# Swaps in a minibinder against a Nitrosomonadales carrier domain

The starting design was a helical minibinder of 94 residues, modelled with its first two helices against a carrier domain-containing protein from Nitrosomonadales. The target sequence may represent just one domain of that protein.

Target sequence: MTSFDYIRQVLIDKYEIEADVITSEATFENLGLDSLTMVELMFDVSEKYGIEIPTDRLDFKTLGEVVVLIDDMLNAQNI

Starting design: SLERRAVEIFLDHAMPLMIRLIAAGPYAGGVREEYLRLAREFLAKLREKRDRLRARPYDSEEEARRAAEEAFEEAEGDFEEFVRRFEEVLERNQ

Here is the predicted structure of the unmutated complex.
């Protein structure tokens, strides 16, 4: 399961976002998500993948940027 | 809307607390599990406050700002409790 597929499923299941609007290009603003939800999502990711949340890379705007962050961190940890 | 504005003000004030929450951990093993549990409890309290701010109307931006600032004061207390409880976890796991 890709990082995108995981995040998509969390947004559907936990945050009740319609599946059809969840794309790599979607912005958190367009999905109606705020900074609190972004932080909650990063904790979900951290628990799922066993990665640390960077405090200096939390300025992304789109789901695609979050996926890139996760994949970068997984590659840095050889996971 | 003024409801959206109240939420924005609250979350702008709360962002430093969320950054400090992230910076406080994580640790390995059982300490990591306790960190995640306590952190999620704090985030849940932030969510309750944000949802309450969103769910009511306001008559002015000043009223919305004051409500957001009051909610933030409560969130500061919640964060202090997170710190106290996590310090207890660290002491137990020395």
């Amino acid at each position: 399961m890709t990082s995108f597929d995981y995040i998509r499923q969390v947004l559907i299941d936990k945050y009740e976002i319609e599946a059809d609007v969840i794309t790599s290009e979607a912005t958190f603003e367009n999905l109606g998500l705020d900074s609190l939800t972004m932080v909650e999502l990063m904790f979900d990711v951290s628990e799922k993948y066993g990665i640390e949340i960077p405090t200096d890379r939390l300025d992304f705007k789109t789901l695609g940027e979050v996926v890139v962050l996760i994949d970068d961190m997984l590659n840095a940890q050889n996971i | 809307s003024l409801e959206r504005r109240a939420v924005e003000i609250f979350l702008d004030h709360a962002m430093p607390l969320m950054i400090r929450l992230i910076a406080a951990g994580p640790y390995a093993g059982g300490v990591r599990e306790e960190y995640l549990r306590l952190a999620r409890e704090f985030l849940a309290k932030l969510r309750e406050k944000r949802d309450r701010l969103r769910a009511r109307p306001y008559d002015s931006e000043e009223e919305a700002r004051r409500a957001a600032e009051e909610a933030f004061e409560e969130a500061e207390g919640d964060f202090e409790e997170f710190v106290r409880r996590f310090e207890e976890v660290l002491e137990r796991n020395q």

All structures and binding effects described here were computed, and none was measured.

The binder's L21, I22, Y35, L36, A39, R40 and L43 surrounded target F43, while M18 and L46 lay against target L36. Along helix 2, R40 formed salt bridges with target D44 and E47, R47 with target E40, and R50 and R54 with target D34. At the edges, the binder's R32 hydrogen-bonded to target S46, I19 rested on target T55, and L11 on target D34.

Every swap was made in the binder. Each mutant was compared with the parent sequence, the best design up to that point, and its swaps were carried forward only if the modelled interface improved.

## The two contacting helices

The first mutant, L11E with A39Y and R47Y, was predicted to bind far more weakly than the parent sequence. It could not be placed on the target with confidence, so its contacts were unknown. E11 may have been repelled by target D34, and Y39 may have crowded target F43. Y47 also lacked the charge that had paired with target E40. These possibilities could not be separated.

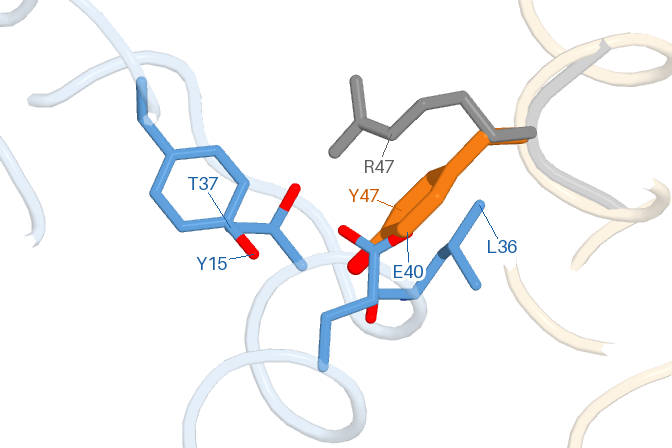
R47Y laid onto the parent's pose near target L36, T37 and E40, with the old side chain gray, the new one orange and target residues blue. These views use one predicted model apiece and draw its polar contacts as dashes; a bond that most other predictions lack is treated as absent in the text.

With L11G, A23E and L43V, the modelled interface deteriorated sharply. G11 gave up the packing on target D34 and only grazed target S35, while E23 stayed as marginal to target T55 as the alanine had been. V43 kept target E40 and F43 but no longer reached V39, and the binder's P26 left target E52. Removing nonpolar surface at both leucines was a plausible cost, and glycine could also have loosened helix 1.

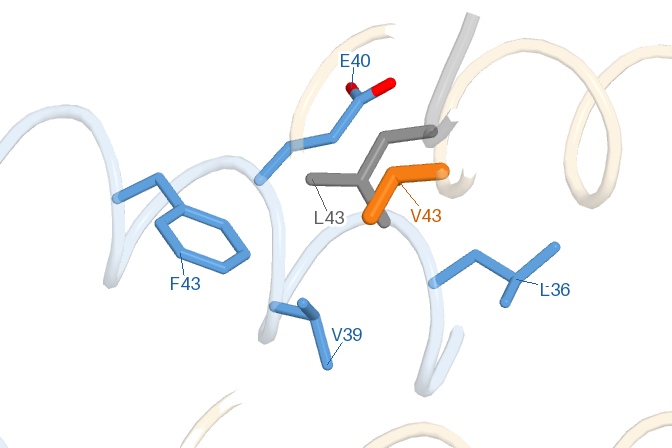
L43V beside target L36, V39, E40 and F43.

M15I made little difference to predicted binding. Either side chain just brushed target S35 from helix 1, suggesting a peripheral position. The binder's M18 gained packing on target S35 and R50 a hydrogen bond to target T37, with no evident benefit.

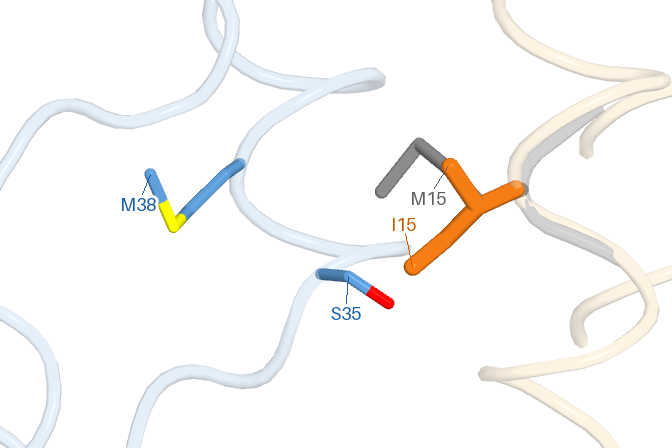
M15I near target S35 and M38.

Combining I22Y, R32L and L43K gave much weaker predicted binding. No reliable pose emerged. In the parent, I22 and L43 had both lain against target F43, so a bulky tyrosine and a charged lysine may have suited that nonpolar patch poorly. L32 also could not make the arginine's hydrogen bonds to target S46.

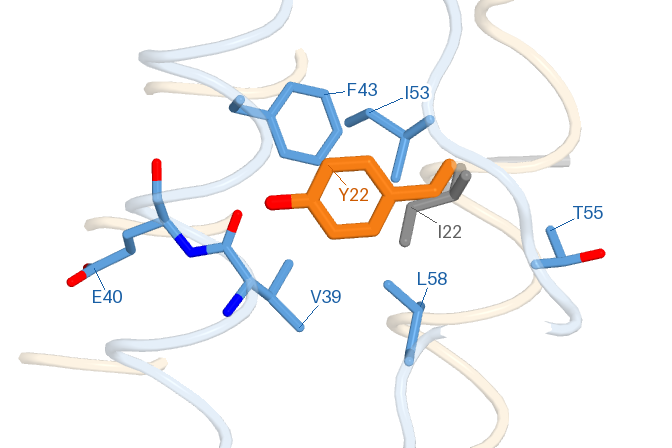
I22Y laid onto the parent's pose among target V39, F43, I53 and T55.

After R40K, in the middle of helix 2, the modelled interface was about as good as before. Lysine preserved the salt bridges to target D44 and E47. It lost the packing and backbone hydrogen bond to target F43, but also avoided arginine's close approach to the positive target K14, so these effects may have offset each other.

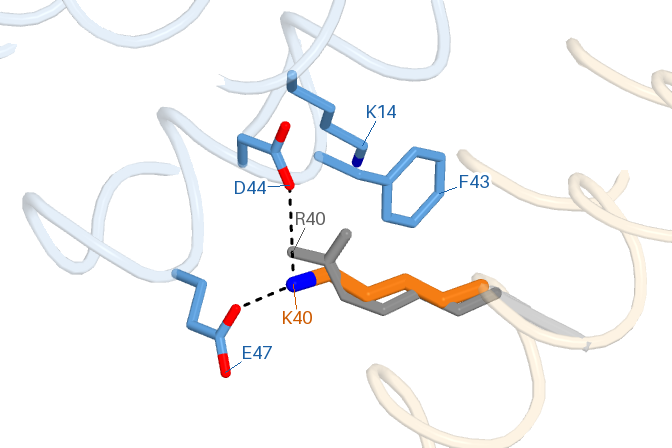
R40K with target K14, F43, D44 and E47.

The mutant carrying I19D, R32N and L43Y was predicted to bind much more weakly. D19 and N32 made no lasting contacts, where their predecessors had met target T55 and S46. Y43 retained the leucine's partners and added target L36, but the binder's R40 stopped packing on target F43, and R50 on target D34. The larger ring might have disturbed the fit, or D19 might have been unwelcome near an acidic target.

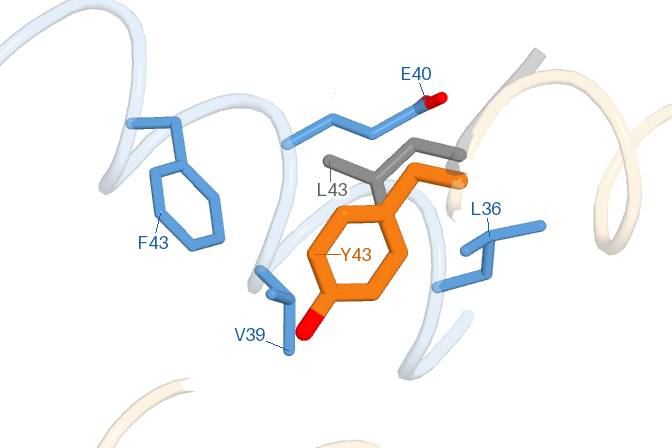
L43Y against target L36, V39, E40 and F43.

## The D34 end and the F43 helix

L11Y, Y35L and R50H together made the modelled interface deteriorate. Y11 hydrogen-bonded to target D34 and packed on target D34 and L36. H50, however, kept only a hydrogen bond to target D34 in place of arginine's salt bridge and packing. L35 lost touch with target F43, as did the packing from R40, although the binder's Y27 now reached that ring. The losses apparently outweighed the new contacts.

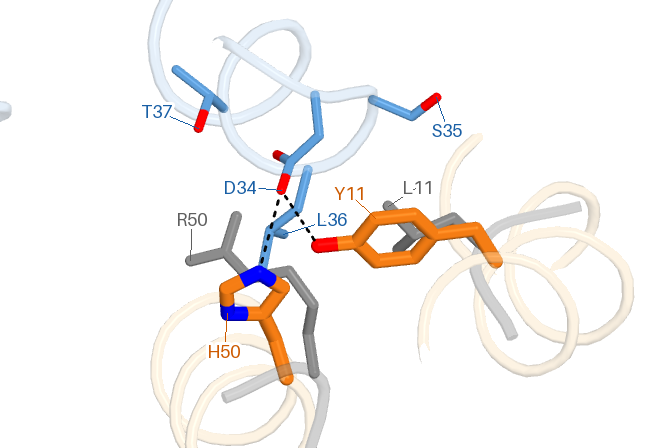
L11Y and R50H around target D34, S35, L36 and T37.

Predicted binding weakened with A23D, L46F and R47T. D23 gained a hydrogen bond to target T55, and F46 sat on target L36 as the leucine had. T47 replaced the salt bridge to target E40 with a hydrogen bond and no longer bonded to target T37. Added negative charge or extra bulk could have mattered, but the contacts did not identify a cause.

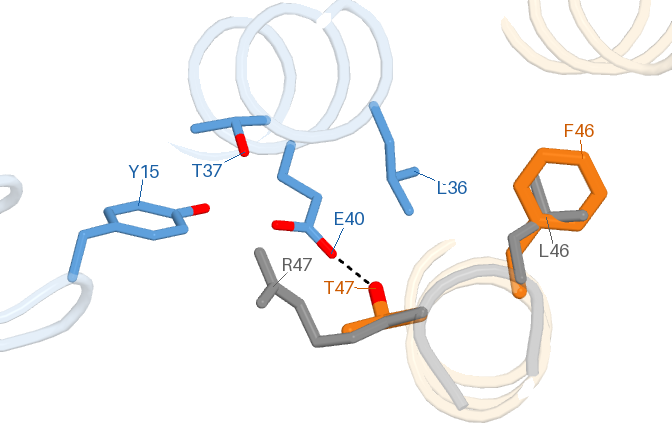
R47T and L46F near target L36, T37 and E40.

For R40I, L43I and R47L, the modelled interface deteriorated greatly. I40 scarcely reached target E47 and L47 packed on target L36, so the salt bridges from both positions were gone. I43 kept target E40 and F43 but lost V39. Removing both charges at once may have been costly against this acidic helix, and the β-branched isoleucines may have suited helix 2 less well.

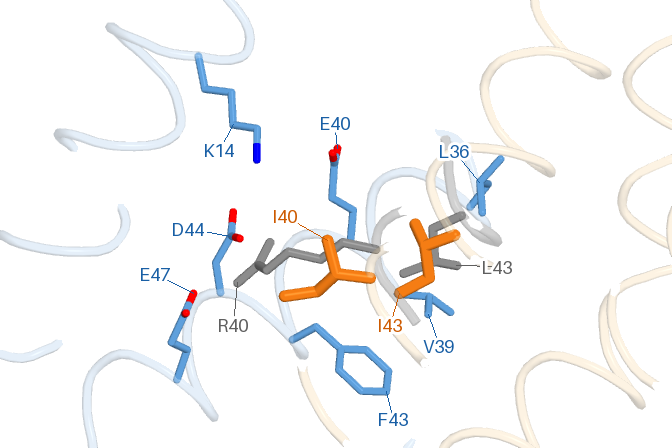
L43I and R40I facing target V39, E40, F43, D44 and E47.

A23S left predicted binding essentially unchanged. Serine, like alanine, made only glancing contact with target T55, as expected for a small residue at the rim.

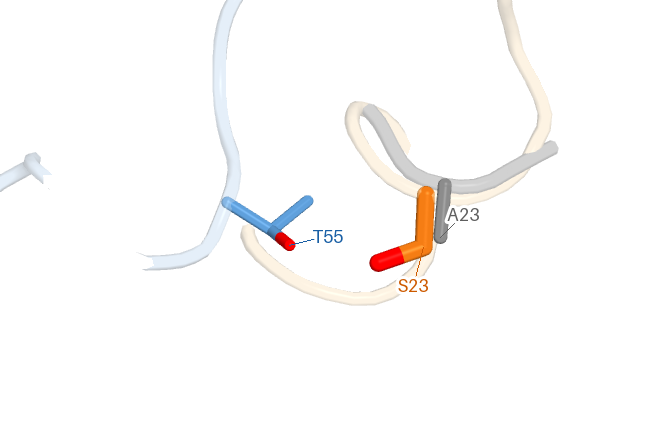
A23S beside target T55.

The R47N mutant was predicted to bind about as tightly as the parent sequence. N47 hydrogen-bonded to target E40 and packed on target L36, while the binder's R50 took over hydrogen bonding to target T37. The salt bridge from position 47 therefore seemed dispensable, and its loss alone was unlikely to explain the earlier mutants that changed this residue.

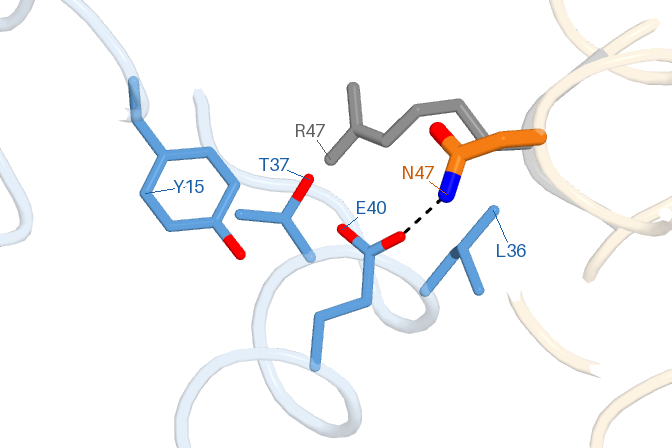
R47N near target L36, T37 and E40.

A mutant with L11Y, Y35W and A39I was predicted to bind more weakly. Y11 again hydrogen-bonded to target D34, and W35 and I39 both packed on target F43. Yet the binder's L36 and R40 lost their contacts with F43. The enlarged side chains may have pushed their neighbors off the ring, though a cost from Y11 could not be excluded.

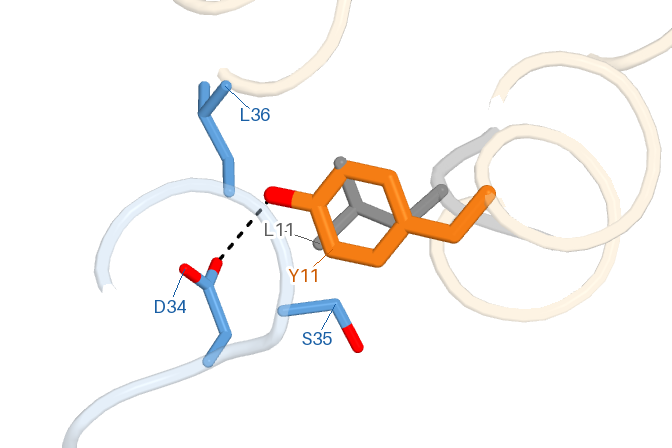
L11Y with target D34, S35 and L36.

## The helix 1 face and the acidic flank

With M18F, the modelled interface held roughly level. Phenylalanine kept methionine's packing on target L36 and V39 and added target S35, while the binder's R50 stopped packing on target D34. This nonpolar site appeared to have room for a ring without rewarding it.

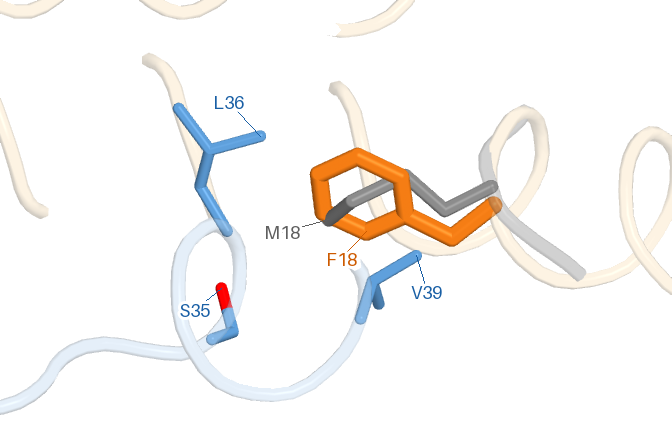
M18F against target S35, L36 and V39.

The modelled interface deteriorated when L11I, I19T and I22Q were combined. I11 still packed on target D34, but T19 lost target T55, and Q22 kept target F43 and T55 while losing I53. The binder's R40 also stopped packing on target F43. A more polar helix 1 face may have covered this patch less favorably, though no swap was isolated.

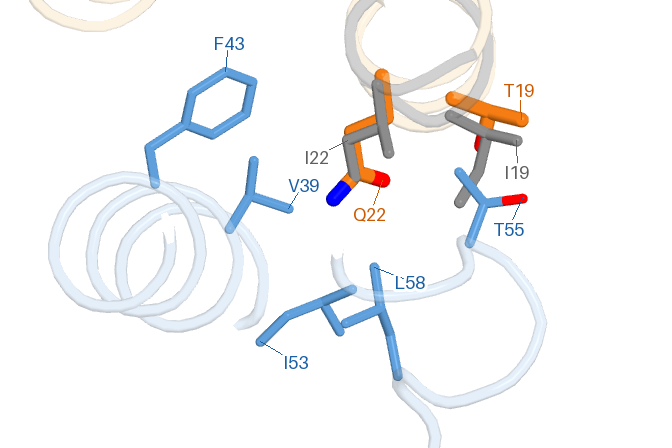
I22Q and I19T near target F43, I53, T55 and L58.

R40L had no clear effect on predicted binding. Leucine only skimmed target F43 and could not form salt bridges with target D44 and E47. Given that lysine was also tolerated, arginine seemed to offer little net benefit here, perhaps because these pairs were exposed to water and target K14 opposed its charge.

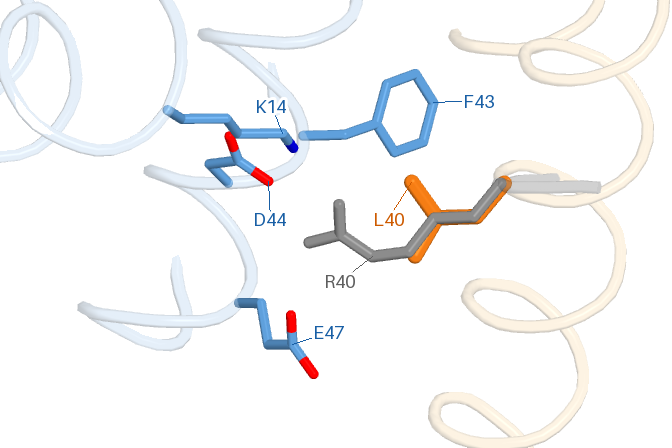
R40L with target K14, F43, D44 and E47.

The triple swap I19L, R32P and R40K produced a modelled interface comparable to the parent's. L19 left target T55 and just brushed target L58, P32 had no stable partner, and K40 again paired with target D44 and E47. The original contacts from positions 19 and 32 did not appear essential.

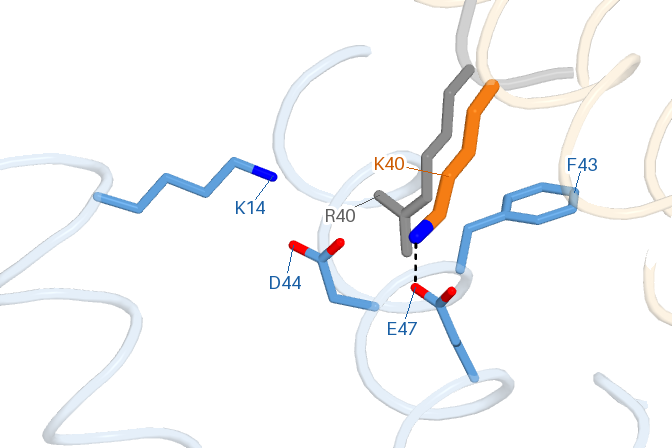
R40K near target K14, F43, D44 and E47.

## Around F43 and S46

On its own, R32L left predicted binding much the same. The hydrogen bonds to target S46 disappeared, as did the packing of the binder's P26 on target E52. These edge contacts seemed to contribute little, which pointed toward I22Y or L43K as the trouble in the earlier mutant containing R32L.

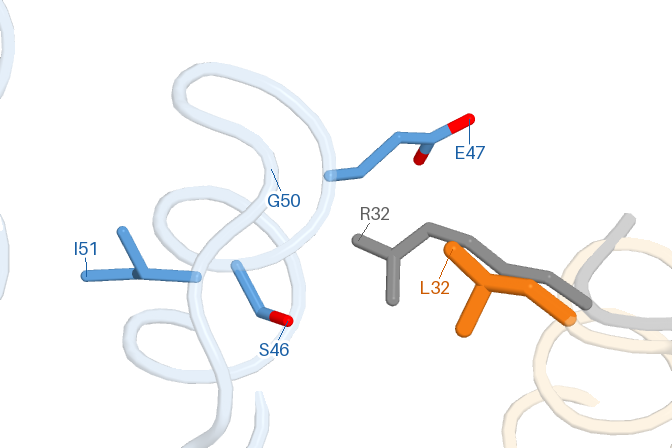
R32L beside target S46, E47, G50 and I51.

The I22L mutant was predicted to bind more tightly, and it replaced the starting design as the parent sequence. Isoleucine had packed on target F43, I53 and T55, whereas leucine packed only on F43, so the contacts did not explain the gain. Leucine's greater preference for helices, or a better fit against the ring, might have contributed.

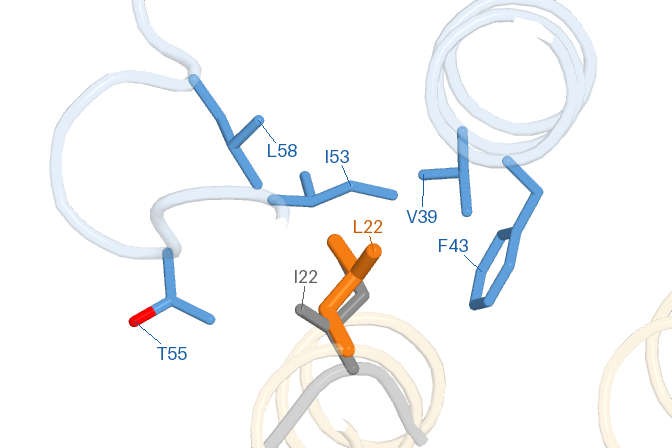
I22L among target V39, F43, I53, T55 and L58.

Adding L36H, A39G and E73R to that parent improved the modelled interface, and all three swaps were kept. H36 retained packing on target F43 and E47 and added a hydrogen bond to target S46, while the binder's R32 shifted to the backbone of target E47. G39 hardly touched target F43, and the binder's L22 gained target V39 and M42 as L43 lost V39. The extra room may have let the helices settle differently around the ring. Position 73, on helix 3, made no consistent contact before or after, although its charge reversal could have suited the acidic target. No swap could be credited individually.

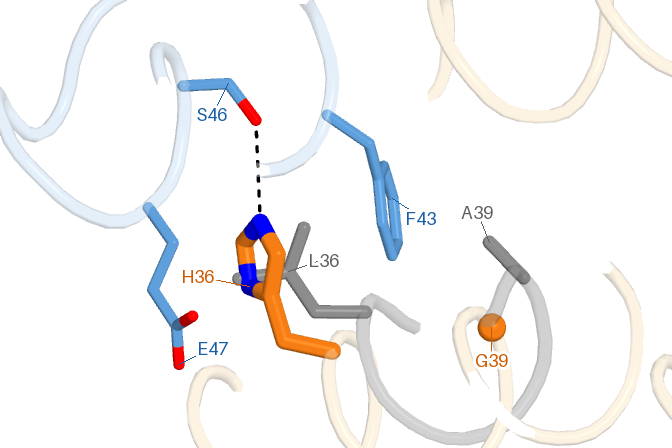
L36H and A39G near target F43, S46 and E47.

## What the target favors

The best design carried I22L, L36H, A39G and E73R. It had a confidently modelled interface and was predicted to bind far more tightly than the starting design.

Final design: SLERRAVEIFLDHAMPLMIRLLAAGPYAGGVREEYHRLGREFLAKLREKRDRLRARPYDSEEEARRAAEEAFREAEGDFEEFVRRFEEVLERNQ

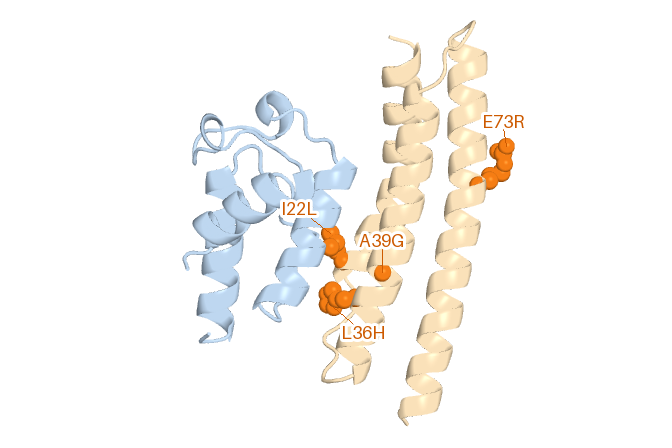
The final complex, with the target pale blue, the binder pale orange and side chains that differ from the start as orange spheres.

The predictions favored closely fitted cover for target F43, supplied by the binder's L21, L22, Y35, H36, R40 and L43. Leucine at 22 was the only swap shown to help by itself. Histidine at 36, combining packing with a hydrogen bond, and a very small residue at 39 were favored as part of a group. Target L36 and V39 took nonpolar partners, with methionine or phenylalanine at binder position 18 and leucine at 46.

At target D34, the best design retained the binder's L11 and R50. Other polar contacts were more negotiable in the models, since R32, R40 and R47 could each be replaced singly. Peripheral positions 15 and 23 accepted conservative swaps without benefit.

The predictions argued against bulky residues at binder position 39, polar ones at 22, replacing L11 or L43, and removing the charges at 40 and 47 together. Each of these cautions came from mutants with several swaps, so none was established for a single residue.